# Designing a nanobody against a DUF2384 protein

Our target was a DUF2384 domain-containing protein from Verrucomicrobiaceae.

Target sequence: MDHWLEVLRHFGLKASAAAGSSFRQVREAMRLGVPRGAFEQLRADLGVSTEELAEILGIPTRTLARRTERFKPDESERLLRVGSVVAKAADVLEDPVAARRWMTQPKRALGGLTPLRCCDTEIGAREVEALLGRIEHGVFS

Starting nanobody, numbered sequentially along its chain: QVQLQESGGGLVQPGGSLRLSCAASGSVSGILFMGWYRQPPGKQREWVATINANGRPAYADSVKGRFAISRDNAKNTVYLQMNDLKPEDTAVYYCNAALLAYDSWGQGTQVTVSS

Modelled complex:
């Protein structure tokens, strides 16, 4: 499955016929700013509070209240970072519901943090992706 | 371009119900999300509910369990069923369609909850 197609799916987009077009659509969304609905859809899909997702994205509550239309590019990048990791999890686990639950359950490999919580930094997001890679290829220890 | 037509606002007593409708026309195939925002008197516009192209809804905490958003894809129309209405729900309600590059907005419909 095309990784960028899964990212677009979380935002309710229908991908174009070409796989490169999916990446371009995600890139353009990042540059223009993602719509408010993308945040709310991701939050609802993950089953977390507005405050929790905002904290993971580094968006102060007062700033979020003012985002009635679109996020700024840097906020959108952080939102898409979480969306990208969720898409990777859905691909590896072959079950979107299981992937979202996996994202929100503490992991010993992550020092007791949830994968979602680790996505508050780029380094944490990369560690979650590495963990998913080990699961995908059957590597234990 | 996407045009939005709202209907269904009005005056209702506390505990009552209203159903708002928003019909989309024009270049509707590019719509990512449709939703409802509201602007209470003297306050900033705030998000109420969103539904994506696949029909998955999301709600503000203040309306969860009382409001339901739905869509009819054949009519390109979204609805907001508002139950157990309270005076704090009084606002101008705006329909929104978010596309990749821009948002489109309706003109708003007044909802007033008063005895």
């Amino acid at each position: 499955m095309d990784h960028w197609l899964e990212v677009l799916r979380h935002f309710g987009l229908k991908a174009s016929a070409a796989a490169g077009s999916s990446f371009r659509q995600v890139r353009e969304a990042m540059r223009l700013g993602v719509p408010r609905g993308a945040f709310e859809q991701l939050r609802a899909d993950l089953g977390v509070s507005t405050e929790e997702l905002a904290e993971i994205l580094g968006i102060p509550t007062r700033t979020l209240a003012r985002r009635t239309e679109r996020f700024k590019p840097d906020e959108s990048e952080r939102l898409l970072r979480v969306g990208s990791v969720v898409a990777k999890a859905a691909d590896v686990l072959e079950d979107p519901v299981a992937a979202r639950r996996w994202m929100t359950q503490p992991k010993r490999a992550l020092g007791g943090l949830t994968p979602l919580r680790c996505c508050d930094t780029e380094i944490g997001a990369r560690e979650v992706e590495a963990l998913l890679g080990r699961i995908e290829h059957g590597v234990f220890s | 371009q996407v045009q939005l037509q709202e209907s269904g606002g009005g005056l209702v007593q506390p505990g009552g119900s209203l159903r708002l409708s928003c019909a989309a026309s024009g270049s509707v195939s590019g719509i990512l999300f449709m939703g409802w925002y509201r602007q209470p008197p003297g306050k900033q516009r705030e998000w109420v509910a969103t539904i994506n192209a696949n029909g998955r809804p999301a709600y503000a905490d203040s309306v969860k369990g009382r409001f339901a958003i739905s869509r009819d894809n054949a009519k390109n129309t979204v609805y907001l069923q508002m139950n157990d209405l309270k005076p704090e729900d009084t606002a101008v309600y705006y329909c929104n369609a978010a596309l990749l590059a821009y948002d489109s907005w309706g003109q708003g419909t007044q909802v007033t909850v008063s005895s």

Every structure and outcome you will see was predicted by computer rather than measured.

## Trial 1

We began in the binder's CDR1 with Leu32Phe, which ranked about level with the start. Leucine had packed against target Leu13, and the larger ring also reached target Leu8. Elsewhere, contacts came and went, and we kept the starting design as our incumbent.

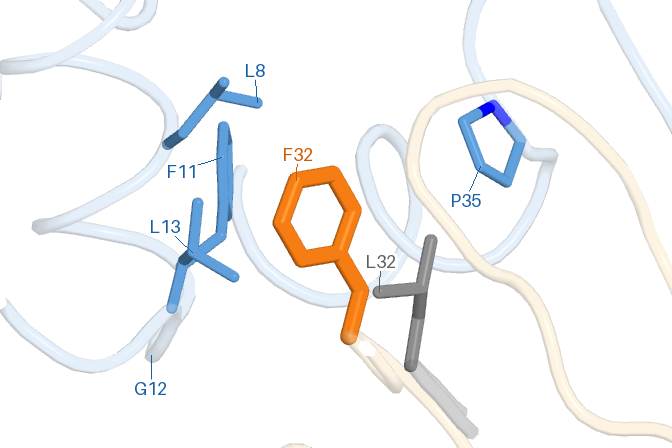
Leu32Phe near target Leu8 and Leu13, with the old side chain gray, the new one orange and target residues blue. Dashes in these pictures mark polar contacts in a single prediction; the text follows the consensus of the predictions, so the two can differ.

## Trial 2

Leu32Ser ranked far higher and became the incumbent. Serine still touched target Leu13, but its hydroxyl could do something leucine's side chain could not: hydrogen-bond to the backbone of target Lys14. The pose shifted, and binder Ile31 also bonded to Lys14. A closer hold on this target loop probably explains the gain.

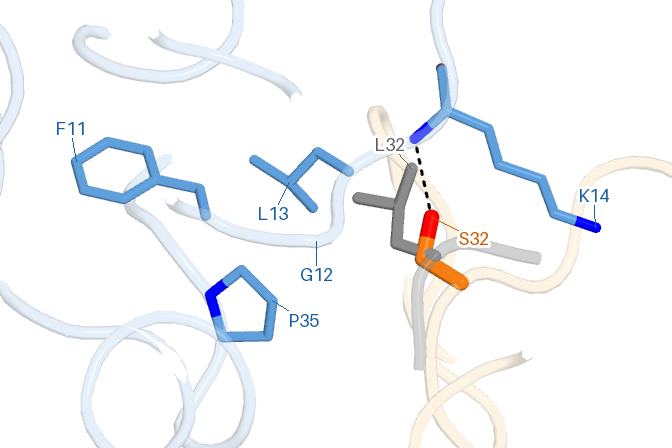
Leu32Ser beside target Gly12, Leu13 and Lys14.

## Trial 3

Ser32Leu/Leu100Val/Asp103Asn fell far below the incumbent. The pose moved, and binder residues 31 and 32 lost their bonds to target Lys14. In CDR3, the shorter Val100 gave up packing on target Leu13 and Gln25, while Asn103 replaced a salt bridge to target Arg70 with a hydrogen bond. Any of these could have contributed.

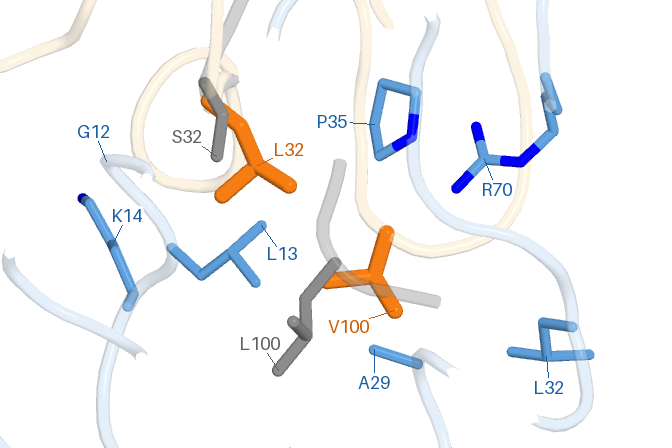
Leu100Val and Ser32Leu with target Leu13, Lys14 and Arg70.

## Trial 4

On its own, Asp103Asn ranked far lower. The neutral amide hydrogen-bonded to target Arg70 and packed on target Glu69, but the salt bridge was gone, and binder Phe33 slipped off target Pro35. In this background, the charge pair seems to have mattered.

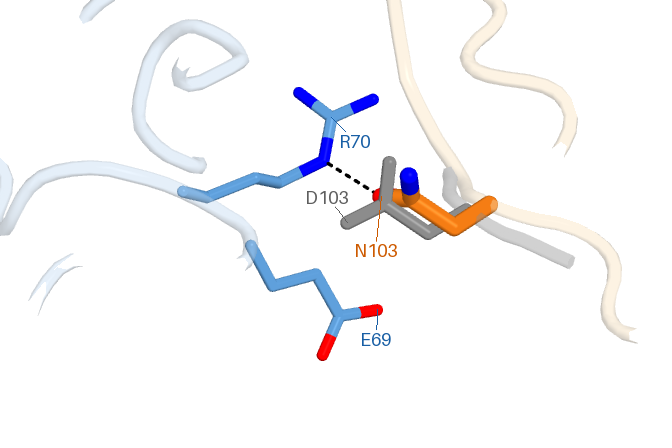
Asp103Asn next to target Glu69 and Arg70.

## Trial 5

Gly55Asp/Leu100Val/Asp103Asn also ranked far lower. Position 55, in CDR2, had no lasting contact before or after, and Val100 traded target Leu13 for Leu8. The salt bridge to target Arg70 disappeared again, so Asp103Asn may be explanation enough.

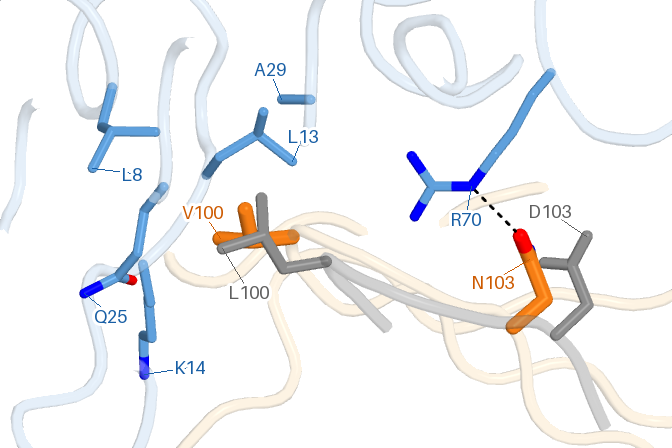
Leu100Val and Asp103Asn with target Leu8, Gln25 and Arg70.

## Trial 6

With Val28Thr/Ser32Leu/Asp103Asn, the design ranked lower. Neither residue at CDR1 position 28 engaged the target steadily. The pose shifted, and both the serine's bond to target Lys14 and the salt bridge to target Arg70 were lost. Why the drop was milder than with Asp103Asn alone, the contacts do not tell us.

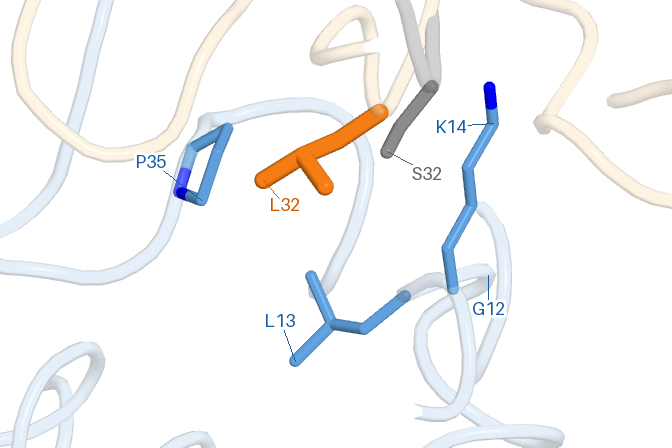
Ser32Leu near target Leu13 and Lys14.

## Trial 7

Gly30Asn/Ala58Lys/Leu99Val ranked far lower. Asn30 only grazed the target, and Val99 preserved the backbone bond to target Arg70. You might expect CDR2's Lys58 to pair with target Glu40, but it simply packed there, as alanine had. Meanwhile, binder Trp47 left Glu40, and binder Arg56 lost its salt bridge to target Asp45. Perhaps the long lysine crowded its neighbors, though it was never tested alone.

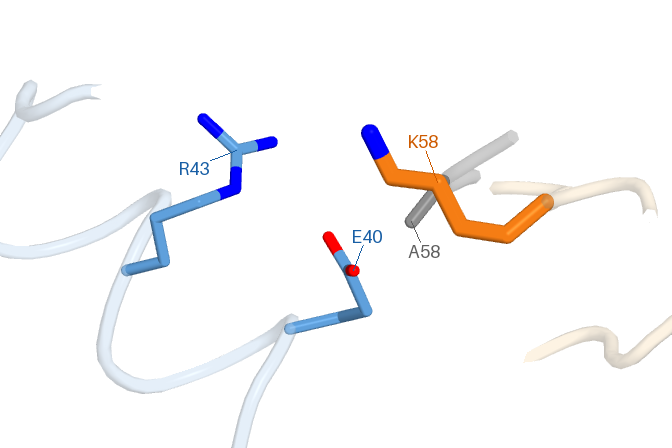
Ala58Lys beside target Glu40 and Arg43.

## Trial 8

Next came Phe33Lys/Asn52His/Asp103Ser, which ranked far lower and could not be placed reliably on the target. CDR1's Phe33 had covered target Gly12, Pro35, Gly37, Ala38 and Gln41, a largely nonpolar patch that probably suits a charge poorly. But Asn52's bond to target Gln41 and Asp103's salt bridge were also at stake, so we cannot single out one swap.

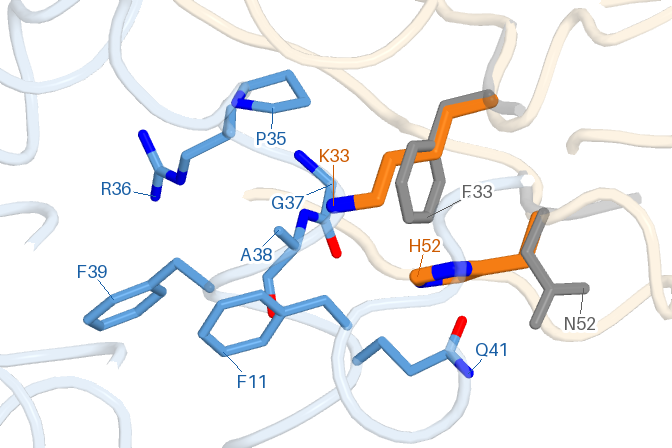
Phe33Lys and Asn52His, laid onto the earlier design's pose, near target Pro35, Gly37, Ala38 and Gln41.

## Trial 9

Gly30Ser left the ranking essentially unchanged, and the incumbent stayed. Both residues merely brushed target Lys14, so this CDR1 position appeared to contribute little.

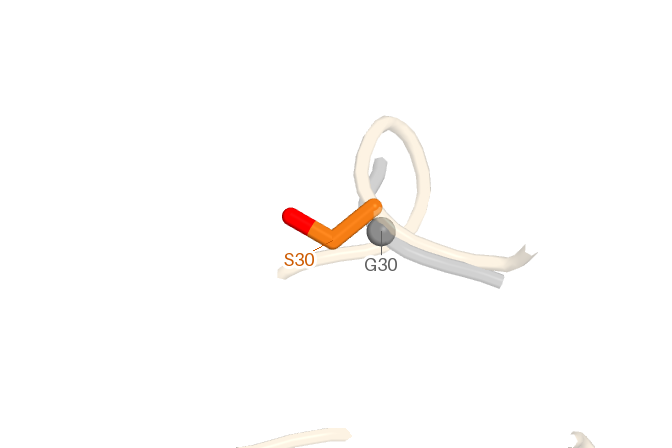
Gly30Ser, with no target residue close enough to draw.

## Trial 10

Gly30Asp/Arg56Lys/Leu100Val roughly tied with the incumbent and was not kept. Asp30 stayed at the fringe, Lys56 failed to reproduce arginine's salt bridge to target Asp45, and Val100 held target Gln25 but released Leu13. Those losses had surprisingly little net effect.

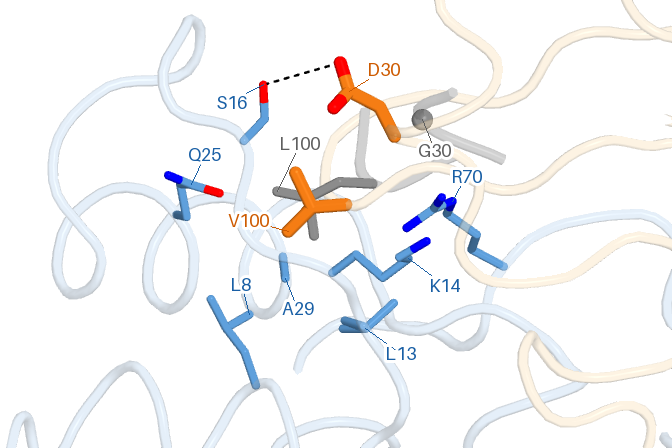
Leu100Val and Gly30Asp with target Leu13, Lys14, Ser16 and Gln25.

## Trial 11

Ser29Ala/Leu99Phe/Leu100Gly ranked far lower. Position 29 lost its backbone bond to target Lys14, and positions 99 and 100 lost theirs to target Arg70, although binder Ala101 gained one. Glycine also had no side chain to pack on target Leu13 and Gln25. Notice that side-chain swaps can break backbone bonds, presumably by reshaping a loop.

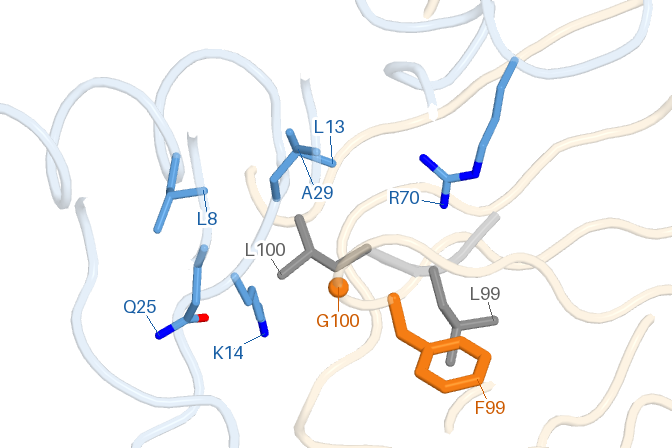
Leu100Gly and Leu99Phe near target Leu13, Gln25 and Arg70.

## Trial 12

The single swap Ala98Asp ranked far lower, leaving no trustworthy pose. This CDR3 alanine had rested against target Pro35. A larger, charged group there would probably shed water without finding a partner.

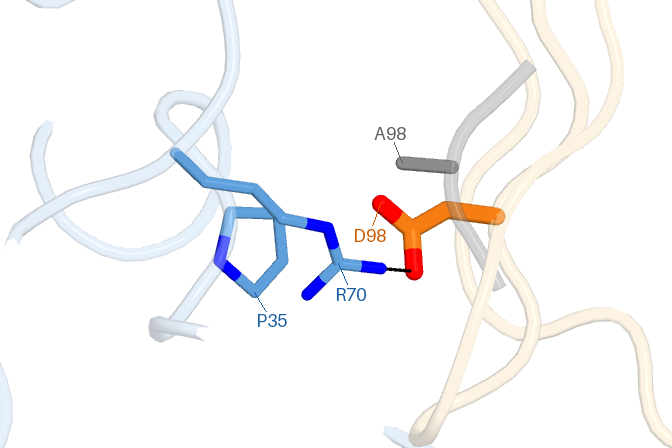
Ala98Asp with target Pro35 and Arg70.

## Trial 13

Phe33Leu/Arg56Lys/Leu100Val ranked higher and took over as incumbent. Leu33 kept target Gly37, Ala38 and Gln41, exchanging Gly12 and Pro35 for Leu13. Lys56 retained the salt bridge to target Asp45 and added a backbone bond to Gln41, while Val100 extended its packing to target Ala29. Binder Ser32 moved its hydrogen bond from target Lys14 to Gly12.

Two of these swaps had been in trial 10's tie. That suggests the smaller, more flexible Leu33 helped the interface settle, although that trial also carried Asp30.

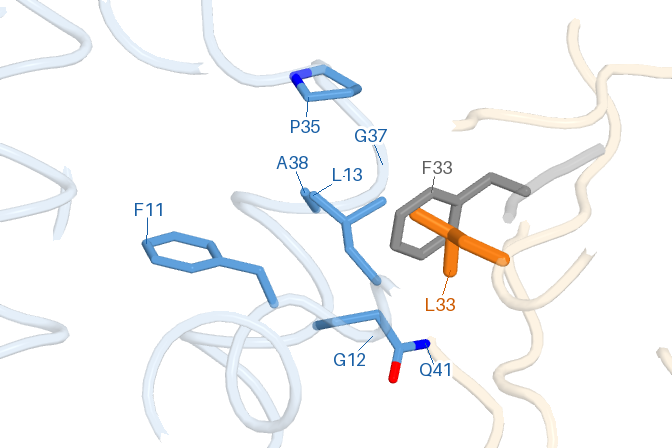
Phe33Leu among target Leu13, Gly37, Ala38 and Gln41.

## Trial 14

Against this incumbent, Gly30Asp/Ser32Leu/Leu33Phe ranked far lower. Asp30 made no lasting contact, and Leu32 lacked serine's bond to target Gly12. Phe33 touched more of the target, yet binder Tyr37 and Thr50 both lost hold of target Gly37. The ring may have displaced them.

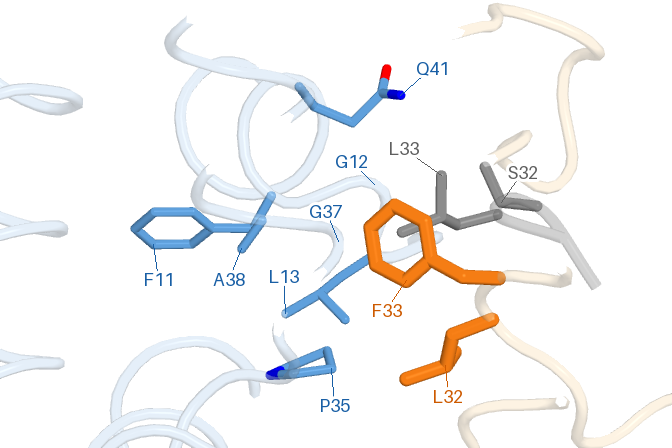
Leu33Phe and Ser32Leu near target Gly12, Leu13 and Gly37.

## Trial 15

Ser32Leu/Leu33Phe/Asn54Leu landed far lower too. CDR2's Leu54 found new packing on target Gly12, but position 32 lost its bond there, and position 33 lost target Gln41. Binder Tyr37 and Thr50 again let go of target Gly37, casting suspicion on the two swaps shared with trial 14.

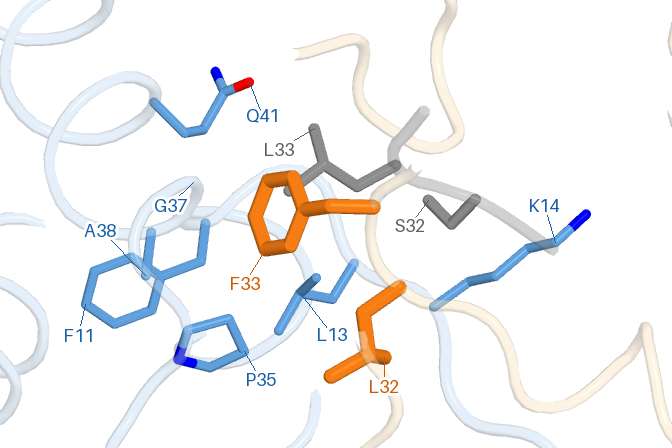
Leu33Phe and Ser32Leu with target Leu13, Pro35, Gly37 and Ala38.

## Trial 16

Gly30Val/Leu99Val/Asp103Gly ranked lower. Val30 had no steady partner, Val99 lost the backbone bond to target Arg70, and Gly103 could offer that arginine neither a charge nor a polar side chain. A looser grip by CDR3 is the likely reason.

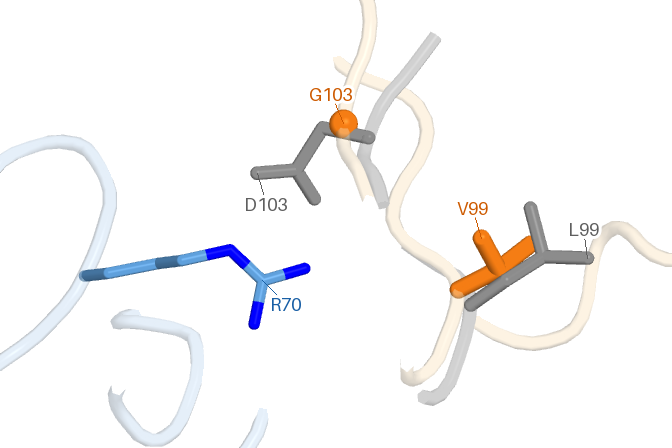
Leu99Val and Asp103Gly beside target Arg70.

## Trial 17

Gly30Asp/Ser32Leu/Asp103Asn ranked higher and became the incumbent. Asp30 had no steady contact. Leu32 gave up serine's bond to target Gly12, but packed on target Leu13 and formed a backbone-to-backbone bond with Lys14. Asn103 again traded the salt bridge for a hydrogen bond to target Arg70 and packing on Glu69. In CDR2, Asn52 and Ala53 settled against target Gly12 and Lys14.

Why did swaps from losing designs succeed here? Possibly Leu33 allowed a fit that Phe33 had not, but the contacts leave that unresolved.

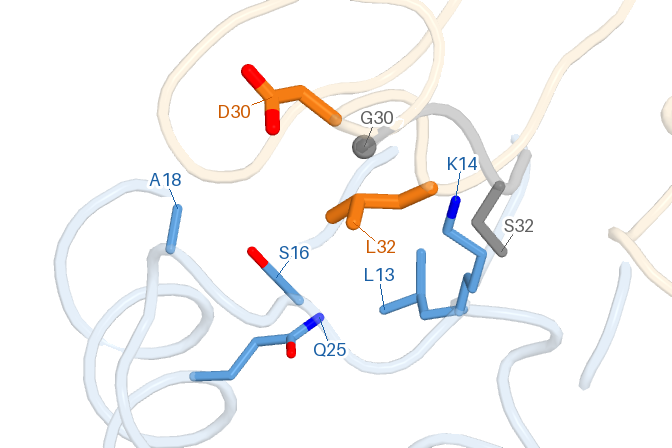
Ser32Leu and Gly30Asp near target Leu13, Lys14 and Ser16, with the old binder laid onto the new pose.

## What this target wants

Trial 17 gave the best design overall, ranking far higher than the start with a confidently predicted interface. It carried Gly30Asp/Phe33Leu/Arg56Lys/Leu100Val/Asp103Asn, with position 32 back at leucine.

Final sequence: QVQLQESGGGLVQPGGSLRLSCAASGSVSDILLMGWYRQPPGKQREWVATINANGKPAYADSVKGRFAISRDNAKNTVYLQMNDLKPEDTAVYYCNAALVAYNSWGQGTQVTVSS

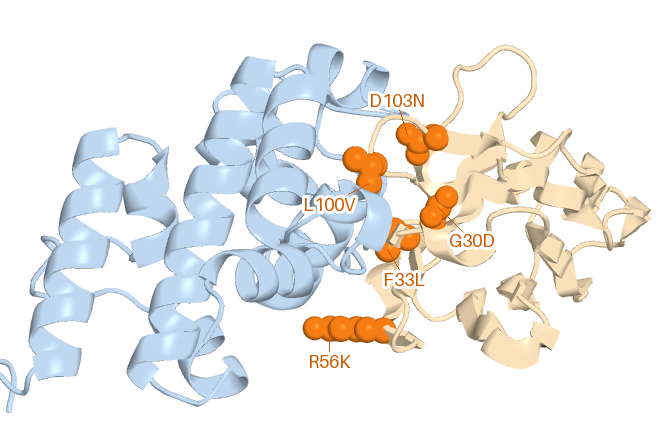
The whole final complex, with the target pale blue, the binder pale orange and side chains that differ from the start as orange spheres.

So what do the predictions favor? In CDR1, they favor a hydrogen bond from position 32 to the target's Gly12–Lys14 loop, through either serine's hydroxyl or leucine's backbone. Position 33 suits a moderate hydrophobe, leucine, against target Leu13, Gly37, Ala38 and Gln41. Position 30 is peripheral.

In CDR2, they favor a positive residue at 56 facing target Asp45, and alanine at 58, with framework Trp47 packed on target Arg36 and Glu40. In CDR3, they favor a small, nonpolar residue at 98 and aliphatic residues at 99 and 100, whose backbones hold target Arg70. Position 103 needs a polar partner for that arginine: aspartate, or asparagine in a suitable background.

The predictions argue against a charge at 98 and, less certainly, lysine at 33 or 58 and glycine at 100 or 103. Above all, judge each swap in context, because the same one appeared in both higher- and lower-ranking designs.